# Reading a minibinder interface, side chain by side chain

The target was an SHS2 domain-containing protein from Veillonella, possibly a single domain of it, and the starting design was an 84-residue minibinder.

Target sequence: MSSGFIGIAMGNKQTVAIGMTKTKQGIIINDIIVEKRQDSLLNDCKRLVSTYSLEEIPIGITAVSERQEKVIVTPSLSRLEIKQMLHWSVPEFVTWPEGSYYFDFVSIDLPNQERISGRDKLIYVVALKKEQIAELATGVLKGGGNLKIIDYAPGPIAHRFVEKEGAVIGIVHQDTLELTGWYNCVCLCTKNVSFVDIDIMKELEEIEMTLFSYGVSGIAGVYFYEKLQWQLSEDDRLAVFEKYSKLTSIPFEKIEEVELRESSMIERSDLFLVDMAIGLAYRGIIKEKRLIVN

Starting design: SDDDFGSGGDTPRSVARRQLARALGEILPEVILDRLEYVRTNPNVTDAQRRAFLAELAMLWRQLAKAKSKEEYQAVKARILALL

Co-folded model of the target and the binder:
Amino acid sequence: MSSGFIGIAMGNKQTVAIGMTKTKQGIIINDIIVEKRQDSLLNDCKRLVSTYSLEEIPIGITAVSERQEKVIVTPSLSRLEIKQMLHWSVPEFVTWPEGSYYFDFVSIDLPNQERISGRDKLIYVVALKKEQIAELATGVLKGGGNLKIIDYAPGPIAHRFVEKEGAVIGIVHQDTLELTGWYNCVCLCTKNVSFVDIDIMKELEEIEMTLFSYGVSGIAGVYFYEKLQWQLSEDDRLAVFEKYSKLTSIPFEKIEEVELRESSMIERSDLFLVDMAIGLAYRGIIKEKRLIVN
Amino acid sequence: SDDDFGSGGDTPRSVARRQLARALGEILPEVILDRLEYVRTNPNVTDAQRRAFLAELAMLWRQLAKAKSKEEYQAVKARILALL
Repeated sequence: MSSGFIGIAMGNKQTVAIGMTKTKQGIIINDIIVEKRQDSLLNDCKRLVSTYSLEEIPIGITAVSERQEKVIVTPSLSRLEIKQMLHWSVPEFVTWPEGSYYFDFVSIDLPNQERISGRDKLIYVVALKKEQIAELATGVLKGGGNLKIIDYAPGPIAHRFVEKEGAVIGIVHQDTLELTGWYNCVCLCTKNVSFVDIDIMKELEEIEMTLFSYGVSGIAGVYFYEKLQWQLSEDDRLAVFEKYSKLTSIPFEKIEEVELRESSMIERSDLFLVDMAIGLAYRGIIKEKRLIVN
Repeated sequence: SDDDFGSGGDTPRSVARRQLARALGEILPEVILDRLEYVRTNPNVTDAQRRAFLAELAMLWRQLAKAKSKEEYQAVKARILALL
């Protein structure tokens, strides 16, 4: 008996869908779909799902969008106690109108801490607009799909990191760089910096110090989605690689016997969407529990 | 050093961080982390004192979660900030 899961990641220019199946030999990718964006999130999602409908296969979806987020440190609290606290805390940092957003969280124990009693928590909280979630949910459902997960971007890329080590991921937007710091599959900080007069080593050092302040003992590597070399001098690129271990993206195991029903190619600039789609499918395959925002 | 363990106990940076947290009305992660490290590593903090601090902090956070109004939430939050 095979079980499968589809991950869909929607960006500004492309939508990527990845079909994944768990077999006796391991997890394989058995479908890759890349389409250009043409219309609203809802209509592009609906078209994709209906055209390639595998109506019995579960779907996870995300889109690049605005998010508001915060990291909170607390004493040991149960999941219910955290949810109750966040009822009051989230409105303090989310600037969108009340009732216009959903939020969710993930918590981990503080890393590398020796504690005499209880385990203090690091909590990552994220809020997304209800309108966008409704567009994605409606698109999947009206396309005939079996929706199981809606996640925030860049959350799904966490599956590609080595657990218990720090990592920094750079995502190149139109004229800014989004730097994110990660540990144990949780985003612990985000910086958005302009490429104008950027001091990349200073920005990376600041993220490293923030991760250290949470108890993360080191950064295994730094990875950039996009052609960062076009926006940084060669000297800056070399300085980054000299300070940090070279990080090629942490790959999934090599996939064999992939049958492609592809009408277009995956471009290098869209590896971020590919990694998110893979992460959503993988999360679904391993049945990682998370609250579905609704 | 030894002067940092006396009646004041704290570094100037730690004091400034707590003052900023109180001025903002915000429980800053770095303030909590500094206080947890202080109580864990300071040789002048007894095990009983450490347990009492952690128990009171945990109790206050549970009260925060159980608040029935914004006013009650803010009052408990202020007590947490004062404890830190």

All structures and effects described here were computed, with each outcome resting on a model's assessment of the interface rather than on an experiment.

The binder initially met the target with three helices. From helix 2, Ile32 and Leu33 rested on the target's strand residue Val73, Leu33 also reached Leu110 and Tyr214, and Leu36 touched Asp120. Helix 3 ran from the target's Pro75 loop to its helix bearing Glu81, Gln84 and Met85. The following binder loop and helix 4 met the target's Trp88, Ser89 and Glu92.

In each round, a script made replacements in the best design so far, called the parent.

## Round 1: S1M/E30Q

Neither the binder's terminal Ser1 nor Glu30 in helix 2 had a steady contact with the target. The S1M/E30Q variant was predicted to bind better, and it became the parent.

Met1 stayed clear of the target, while Gln30 brushed its Ser213 and Tyr214. The binder's Lys70 settled against Trp88, although Leu33 lost Val73 and Leu36 lost Asp120. A neutral amide may have suited the patch better than a carboxylate, but the two replacements were not separated.

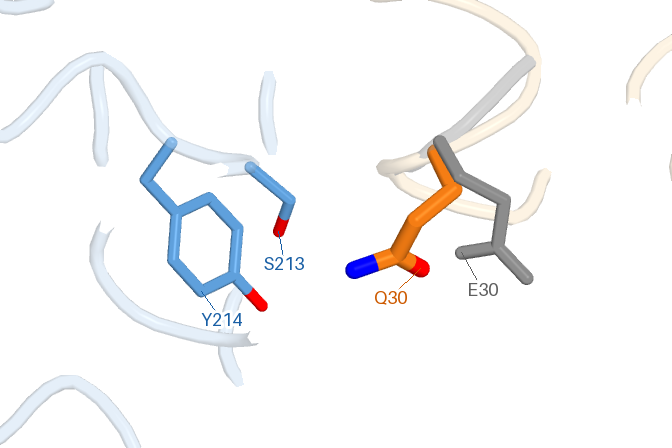
E30Q beside target Ser213 and Tyr214, with the old side chain in gray, the new one in orange and target residues in blue. Each close-up shows one of several predicted models, with close polar atoms joined by dashes; only those that persist from model to model count as bonds in the text.

## Round 2: R40K

The binder's Arg40, in helix 2, lay against the target's Glu114 and formed a salt bridge with it. The computed verdict on R40K was neutral, and the parent was kept.

Lys40 only grazed Glu114, while the binder's Leu33 regained the target's Val73. Either the salt bridge contributed little or the recovered packing offset its loss.

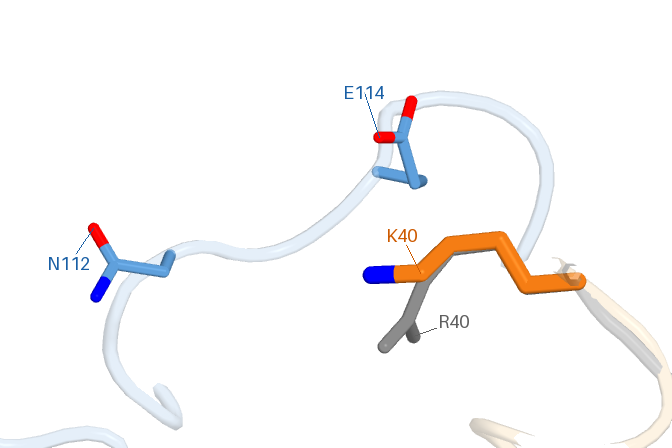
R40K with target Asn112 and Glu114.

## Round 3: W61L

Trp61, in the binder's helix 3, spanned the target's Thr74, Pro75, Leu77 and Met85. For predicted binding, W61L was severely detrimental, and it was discarded.

The model could no longer place the binder reliably. Leucine is hydrophobic too, but it probably lacked the breadth that let the indole ring bridge the target's strand, loop and helix.

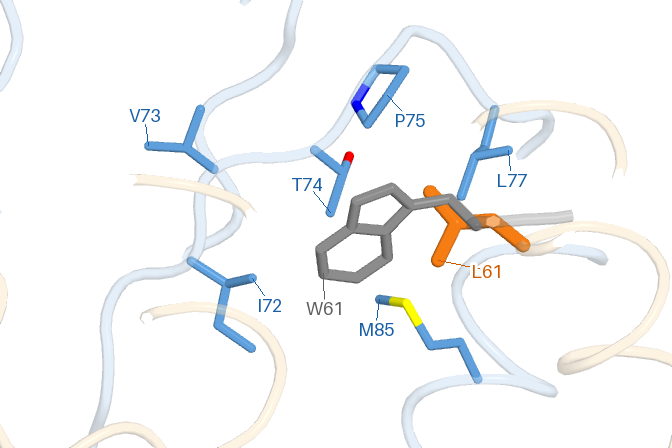
W61L among target residues including Thr74, Pro75, Leu77 and Met85.

## Round 4: L57Y

One helical turn before Trp61, the binder's Leu57 rested on the target's Pro75. The L57Y variant was expected to bind far better, and it was carried forward.

Tyr57 kept the same partner. Elsewhere, the binder's Pro29 moved from Val73 to Tyr214, and its Arg40 gained packing with Ile116 and a salt bridge with Asp120. Aromatic faces pair well with proline rings, so a better fit on Pro75 was a plausible cause, perhaps helped by those distant adjustments.

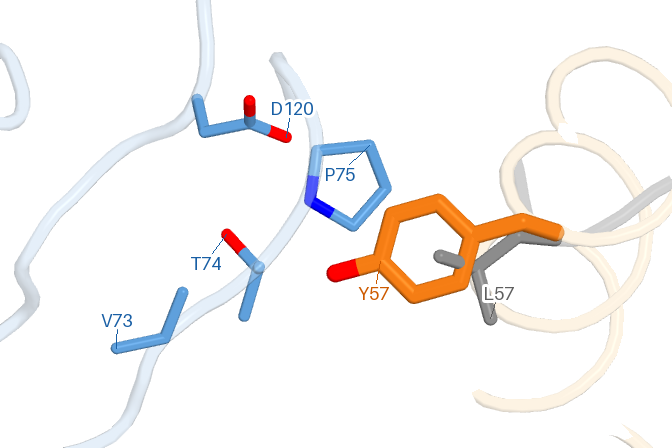
L57Y with target Val73, Thr74, Pro75 and Asp120.

## Round 5: P29A/Q30K/L64A/A67R

In the parent, Pro29 leaned on the target's Tyr214, Gln30 now hydrogen-bonded to Ser213, and Leu64 in helix 3 covered Met85. The loop residue Ala67 made a backbone hydrogen bond to Trp88. The modelled verdict on the four replacements was a large loss, so none was kept.

Ala29 only skimmed the target's Val71, Val73 and Tyr214, Lys30 its Thr210, and Ala64 its Trp88. Arg67 preserved the backbone bond and Ala58 gained packing on Pro75, but the binder's Tyr73 lost Glu92. Thinner packing and missing hydrogen bonds probably added up, though no single replacement could be blamed.

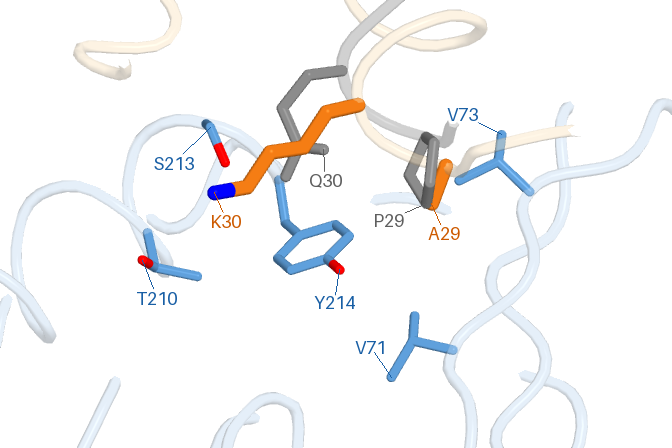
P29A and Q30K near target Val71, Val73, Thr210, Ser213 and Tyr214.

## Round 6: P29I

Here only Pro29, the helix 2 residue lying against the target's Tyr214, was changed. In terms of predicted binding, P29I was detrimental, and the parent stayed.

Ile29 reached the target's Val71 and Val73 as well as Tyr214, so lost contacts did not explain the result. Proline's compact, rigid ring may have helped shape the start of the helix.

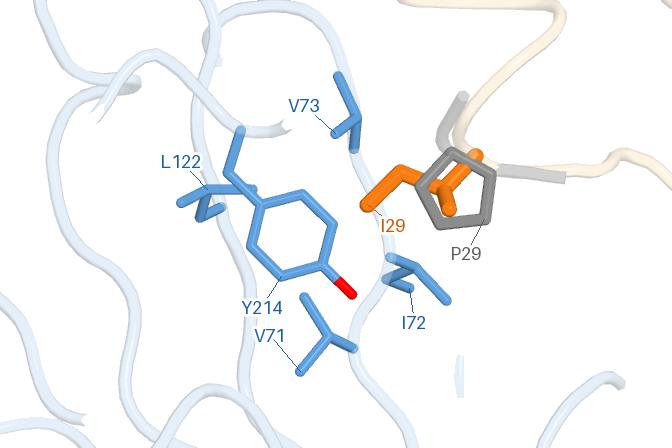
P29I with target residues including Val71, Val73 and Tyr214.

## Round 7: Q30H/A65H/Y73S/Q74N

The binder's Gln30 bonded to the target's Ser213, and Ala65 in helix 3 sat against Glu81. In helix 4, Tyr73 packed against Trp88, Ser89 and Glu92, and both it and Gln74 hydrogen-bonded to Glu92. This variant was predicted to bind far worse and was dropped.

No dependable pose emerged. Removing the tyrosine ring was a likely contributor, and histidine may have crowded the space at position 65, but the effects could not be disentangled.

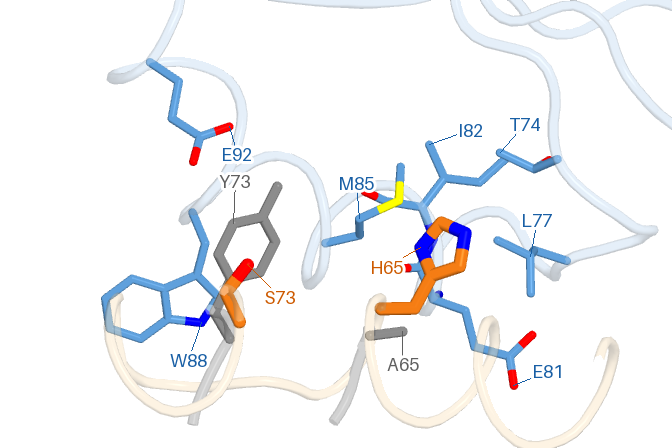
A65H and Y73S, overlaid on the parent's pose, near target Glu81, Met85, Trp88 and Glu92.

## Round 8: L28D/I32V/L54F/A58P

The binder's Leu28, in a loop, and Leu54, in helix 3, had no steady target partners. Ile32 rested on the target's Val73, and Ala58 just reached Pro75. The computed verdict was a gain, and all four replacements entered the parent.

Val32 still met Val73, and Pro58 packed against Pro75, while Asp28 and Phe54 remained off the interface. The binder's Pro29 recovered Val73, and Arg40 lost Ile116. Closer packing may have helped, or aspartate may have stabilized the start of helix 2, but no replacement was tested alone.

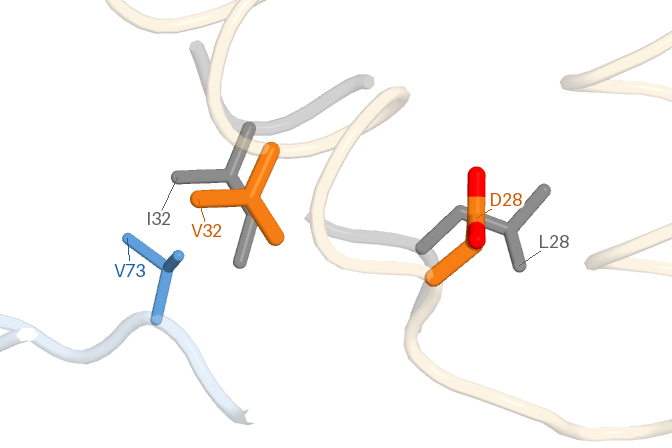
I32V and L28D with target Val73.

## Round 9: E37A/R51A/F54L/P58A

Of these binder residues, Glu37, Arg51 and Phe54 made no lasting target contact, whereas Pro58 lay on Pro75. As far as predicted binding went, the set was neutral, and the parent was retained.

Ala58 kept only a light touch on Pro75, and the other three stayed away from the target. The binder's Arg62 gained a hydrogen bond to the backbone of Ser76, while Pro29 lost Val73. Since two replacements from round 8 had been reversed, Phe54 and Pro58 seemed dispensable, unless other changes compensated.

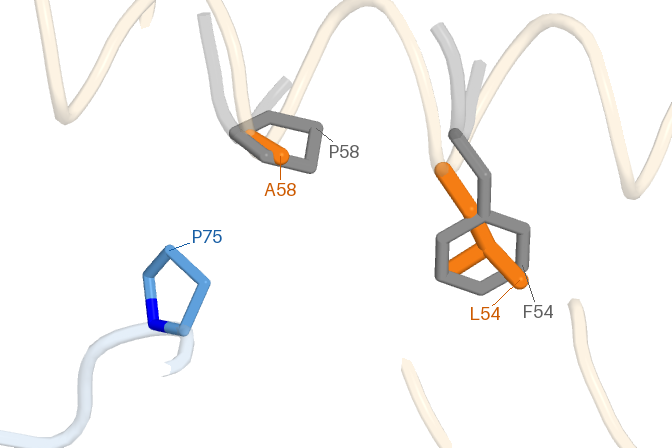
P58A and F54L with target Pro75.

## Round 10: L33I/R62D/S69N/Y73D

In this parent, Leu33 contacted the target's Val73, Leu110 and Tyr214. The binder's Arg62 brushed Ser76, Leu77 and Glu81, its Ser69 brushed Trp88, and its Tyr73 engaged Trp88, Ser89 and Glu92. The variant was expected to bind far worse and was set aside.

Its placement on the target was uncertain. The new aspartates would have faced the target's Glu81 and Glu92, so charge repulsion, together with the missing aromatic ring, offered a reasonable but untested explanation.

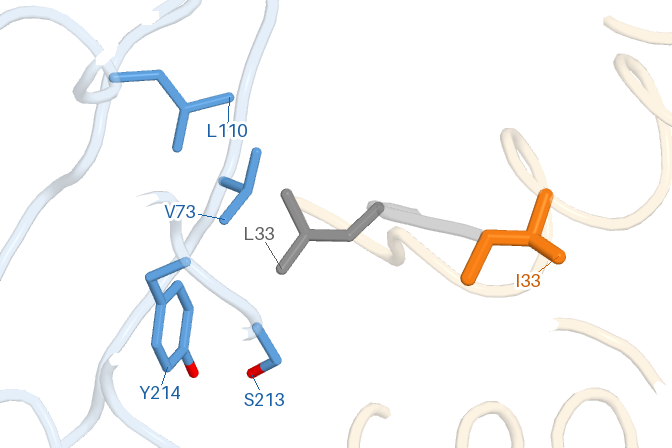
L33I, overlaid on the parent's pose, with target Val73, Leu110, Ser213 and Tyr214.

## Round 11: Q63E

Gln63, in the binder's helix 3, had no regular partner on the target. The modelled verdict on Q63E was neutral, leaving the parent unchanged.

Glu63 found no partner either. A negative charge was apparently tolerable at this position outside the interface.

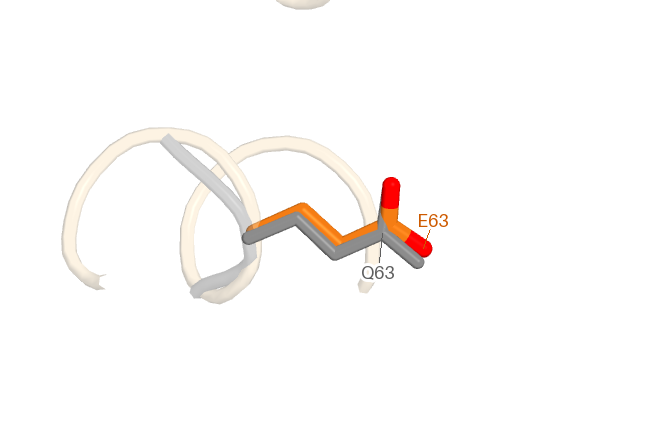
Q63E, with no target residue close enough to be drawn.

## Round 12: P29L/Q30H/P58F/K70W

The binder's Pro29 touched the target's Val73 and Tyr214, Gln30 bonded to Ser213, Pro58 met Pro75, and Lys70 in helix 4 lay along Trp88. For predicted binding, these replacements were strongly detrimental, and they were rejected.

Leu29 added the target's Val71 and Ile72, Trp70 added Glu92, Phe58 stayed on Pro75, and Arg40 regained Ile116. His30 packed against Ser213 without the hydrogen bond. The broader contacts did not explain the decline, though losing that bond and Pro29 may have contributed.

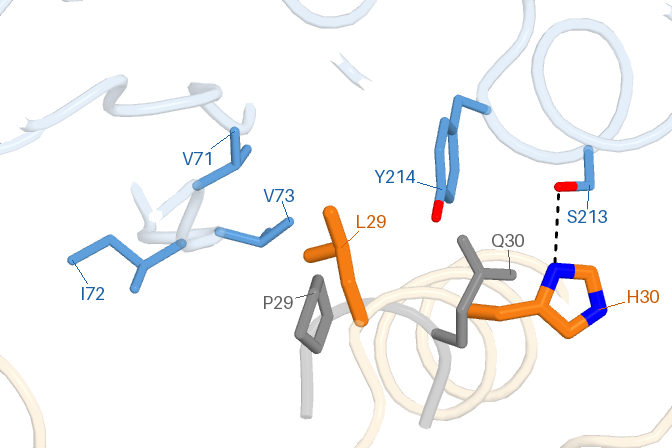
P29L and Q30H with target Val71, Ile72, Val73, Ser213 and Tyr214.

## Round 13: P29R/L33A/W61F/Q74A

The binder's Pro29 and Leu33 shared the target's Val73 and Tyr214, with Leu33 also on Leu110. Trp61 covered Thr74, Pro75 and Met85, and Gln74 bonded to Glu92. The variant was predicted to bind far worse, so the parent remained.

Arg29 retained only Tyr214, both alanines lost steady contact, and Phe61 no longer reached Met85. New packing of Gln30 on Ser213 and a bond from Arg62 to the Ser76 backbone did not make up the difference. Eroding two hydrophobic patches at once was the likely cause.

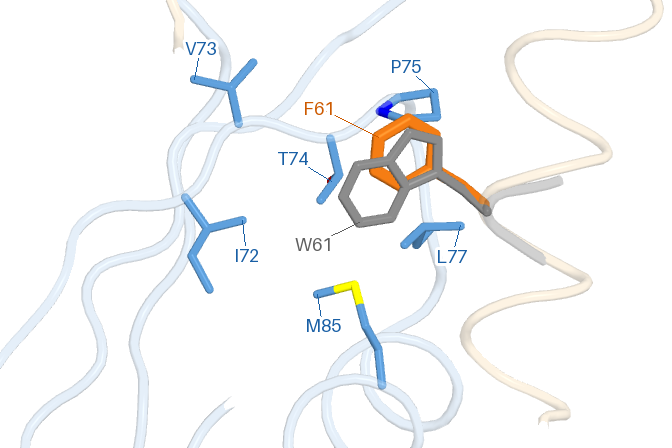
W61F among target residues including Thr74, Pro75 and Met85.

## Round 14: Q74A

This round isolated the binder's Gln74, which hydrogen-bonded to the target's Glu92. The computed verdict on Q74A was neutral, and the parent was kept.

Ala74 had no steady contact. The bond was probably redundant because the binder's Tyr73 and Lys77 also engaged Glu92, which suggested that the loss in round 13 came mainly from the other replacements.

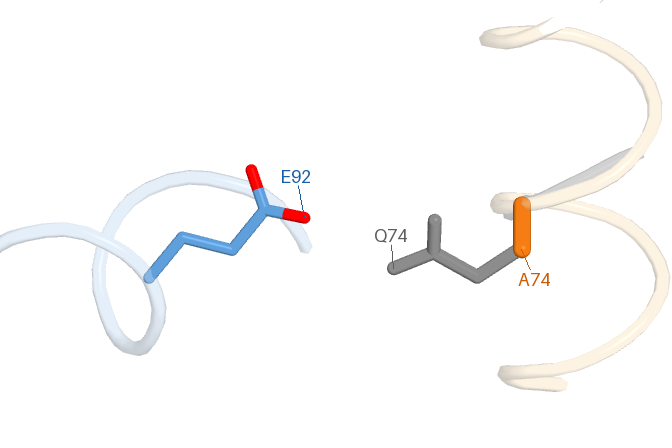
Q74A with target Glu92.

## Round 15: Y73K

The binder's Tyr73 lay against the target's Trp88, Ser89 and Glu92 and hydrogen-bonded to the last of these. As far as predicted binding went, Y73K was severely detrimental, and it was not adopted.

The model found no trustworthy pose, even though lysine could in principle pair with Glu92. Serine and aspartate here had also accompanied large losses, so the site appeared to need tyrosine's ring, perhaps with its hydroxyl.

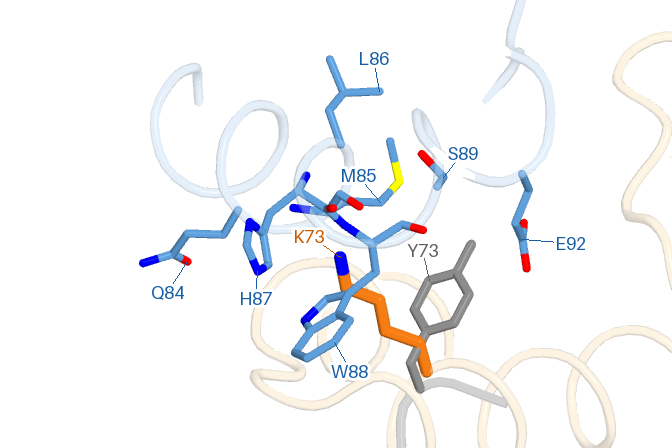
Y73K, overlaid on the parent's pose, near target Met85, Trp88, Ser89 and Glu92.

## What the target wanted

The best design came from round 8 and carried S1M/L28D/E30Q/I32V/L54F/L57Y/A58P. It had a confidently modelled interface and was predicted to bind far better than the starting design.

Final design: MDDDFGSGGDTPRSVARRQLARALGEIDPQVVLDRLEYVRTNPNVTDAQRRAFFAEYPMLWRQLAKAKSKEEYQAVKARILALL

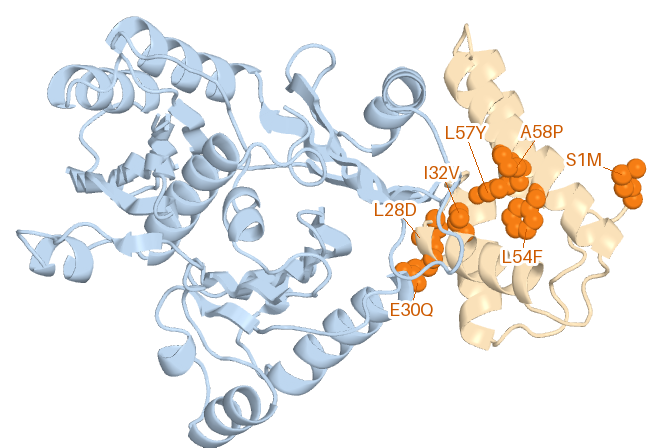
The final complex, with the target in pale blue, the binder in pale orange and side chains that differ from the start as orange spheres.

Above all, the predictions favored three aromatic binder residues, each supported by a single replacement: Tyr57 on the target's Pro75, Trp61 across Thr74, Pro75 and Met85, and Tyr73 against Trp88, Ser89 and Glu92.

At the target's Val73 and Tyr214 patch, they favored a compact proline at binder position 29. Evidence for hydrophobic Val32 and Leu33, for the Gln30 amide at Ser213 and for Leu64 on Met85 came only from combined replacements. Binder positions 40, 63 and 74 tolerated the changes tried.

The predictions argued against shrinking Trp61, trading Tyr73 for a charged or small side chain, replacing Pro29 to gain contacts and, more tentatively, placing acids opposite the target's Glu81 and Glu92.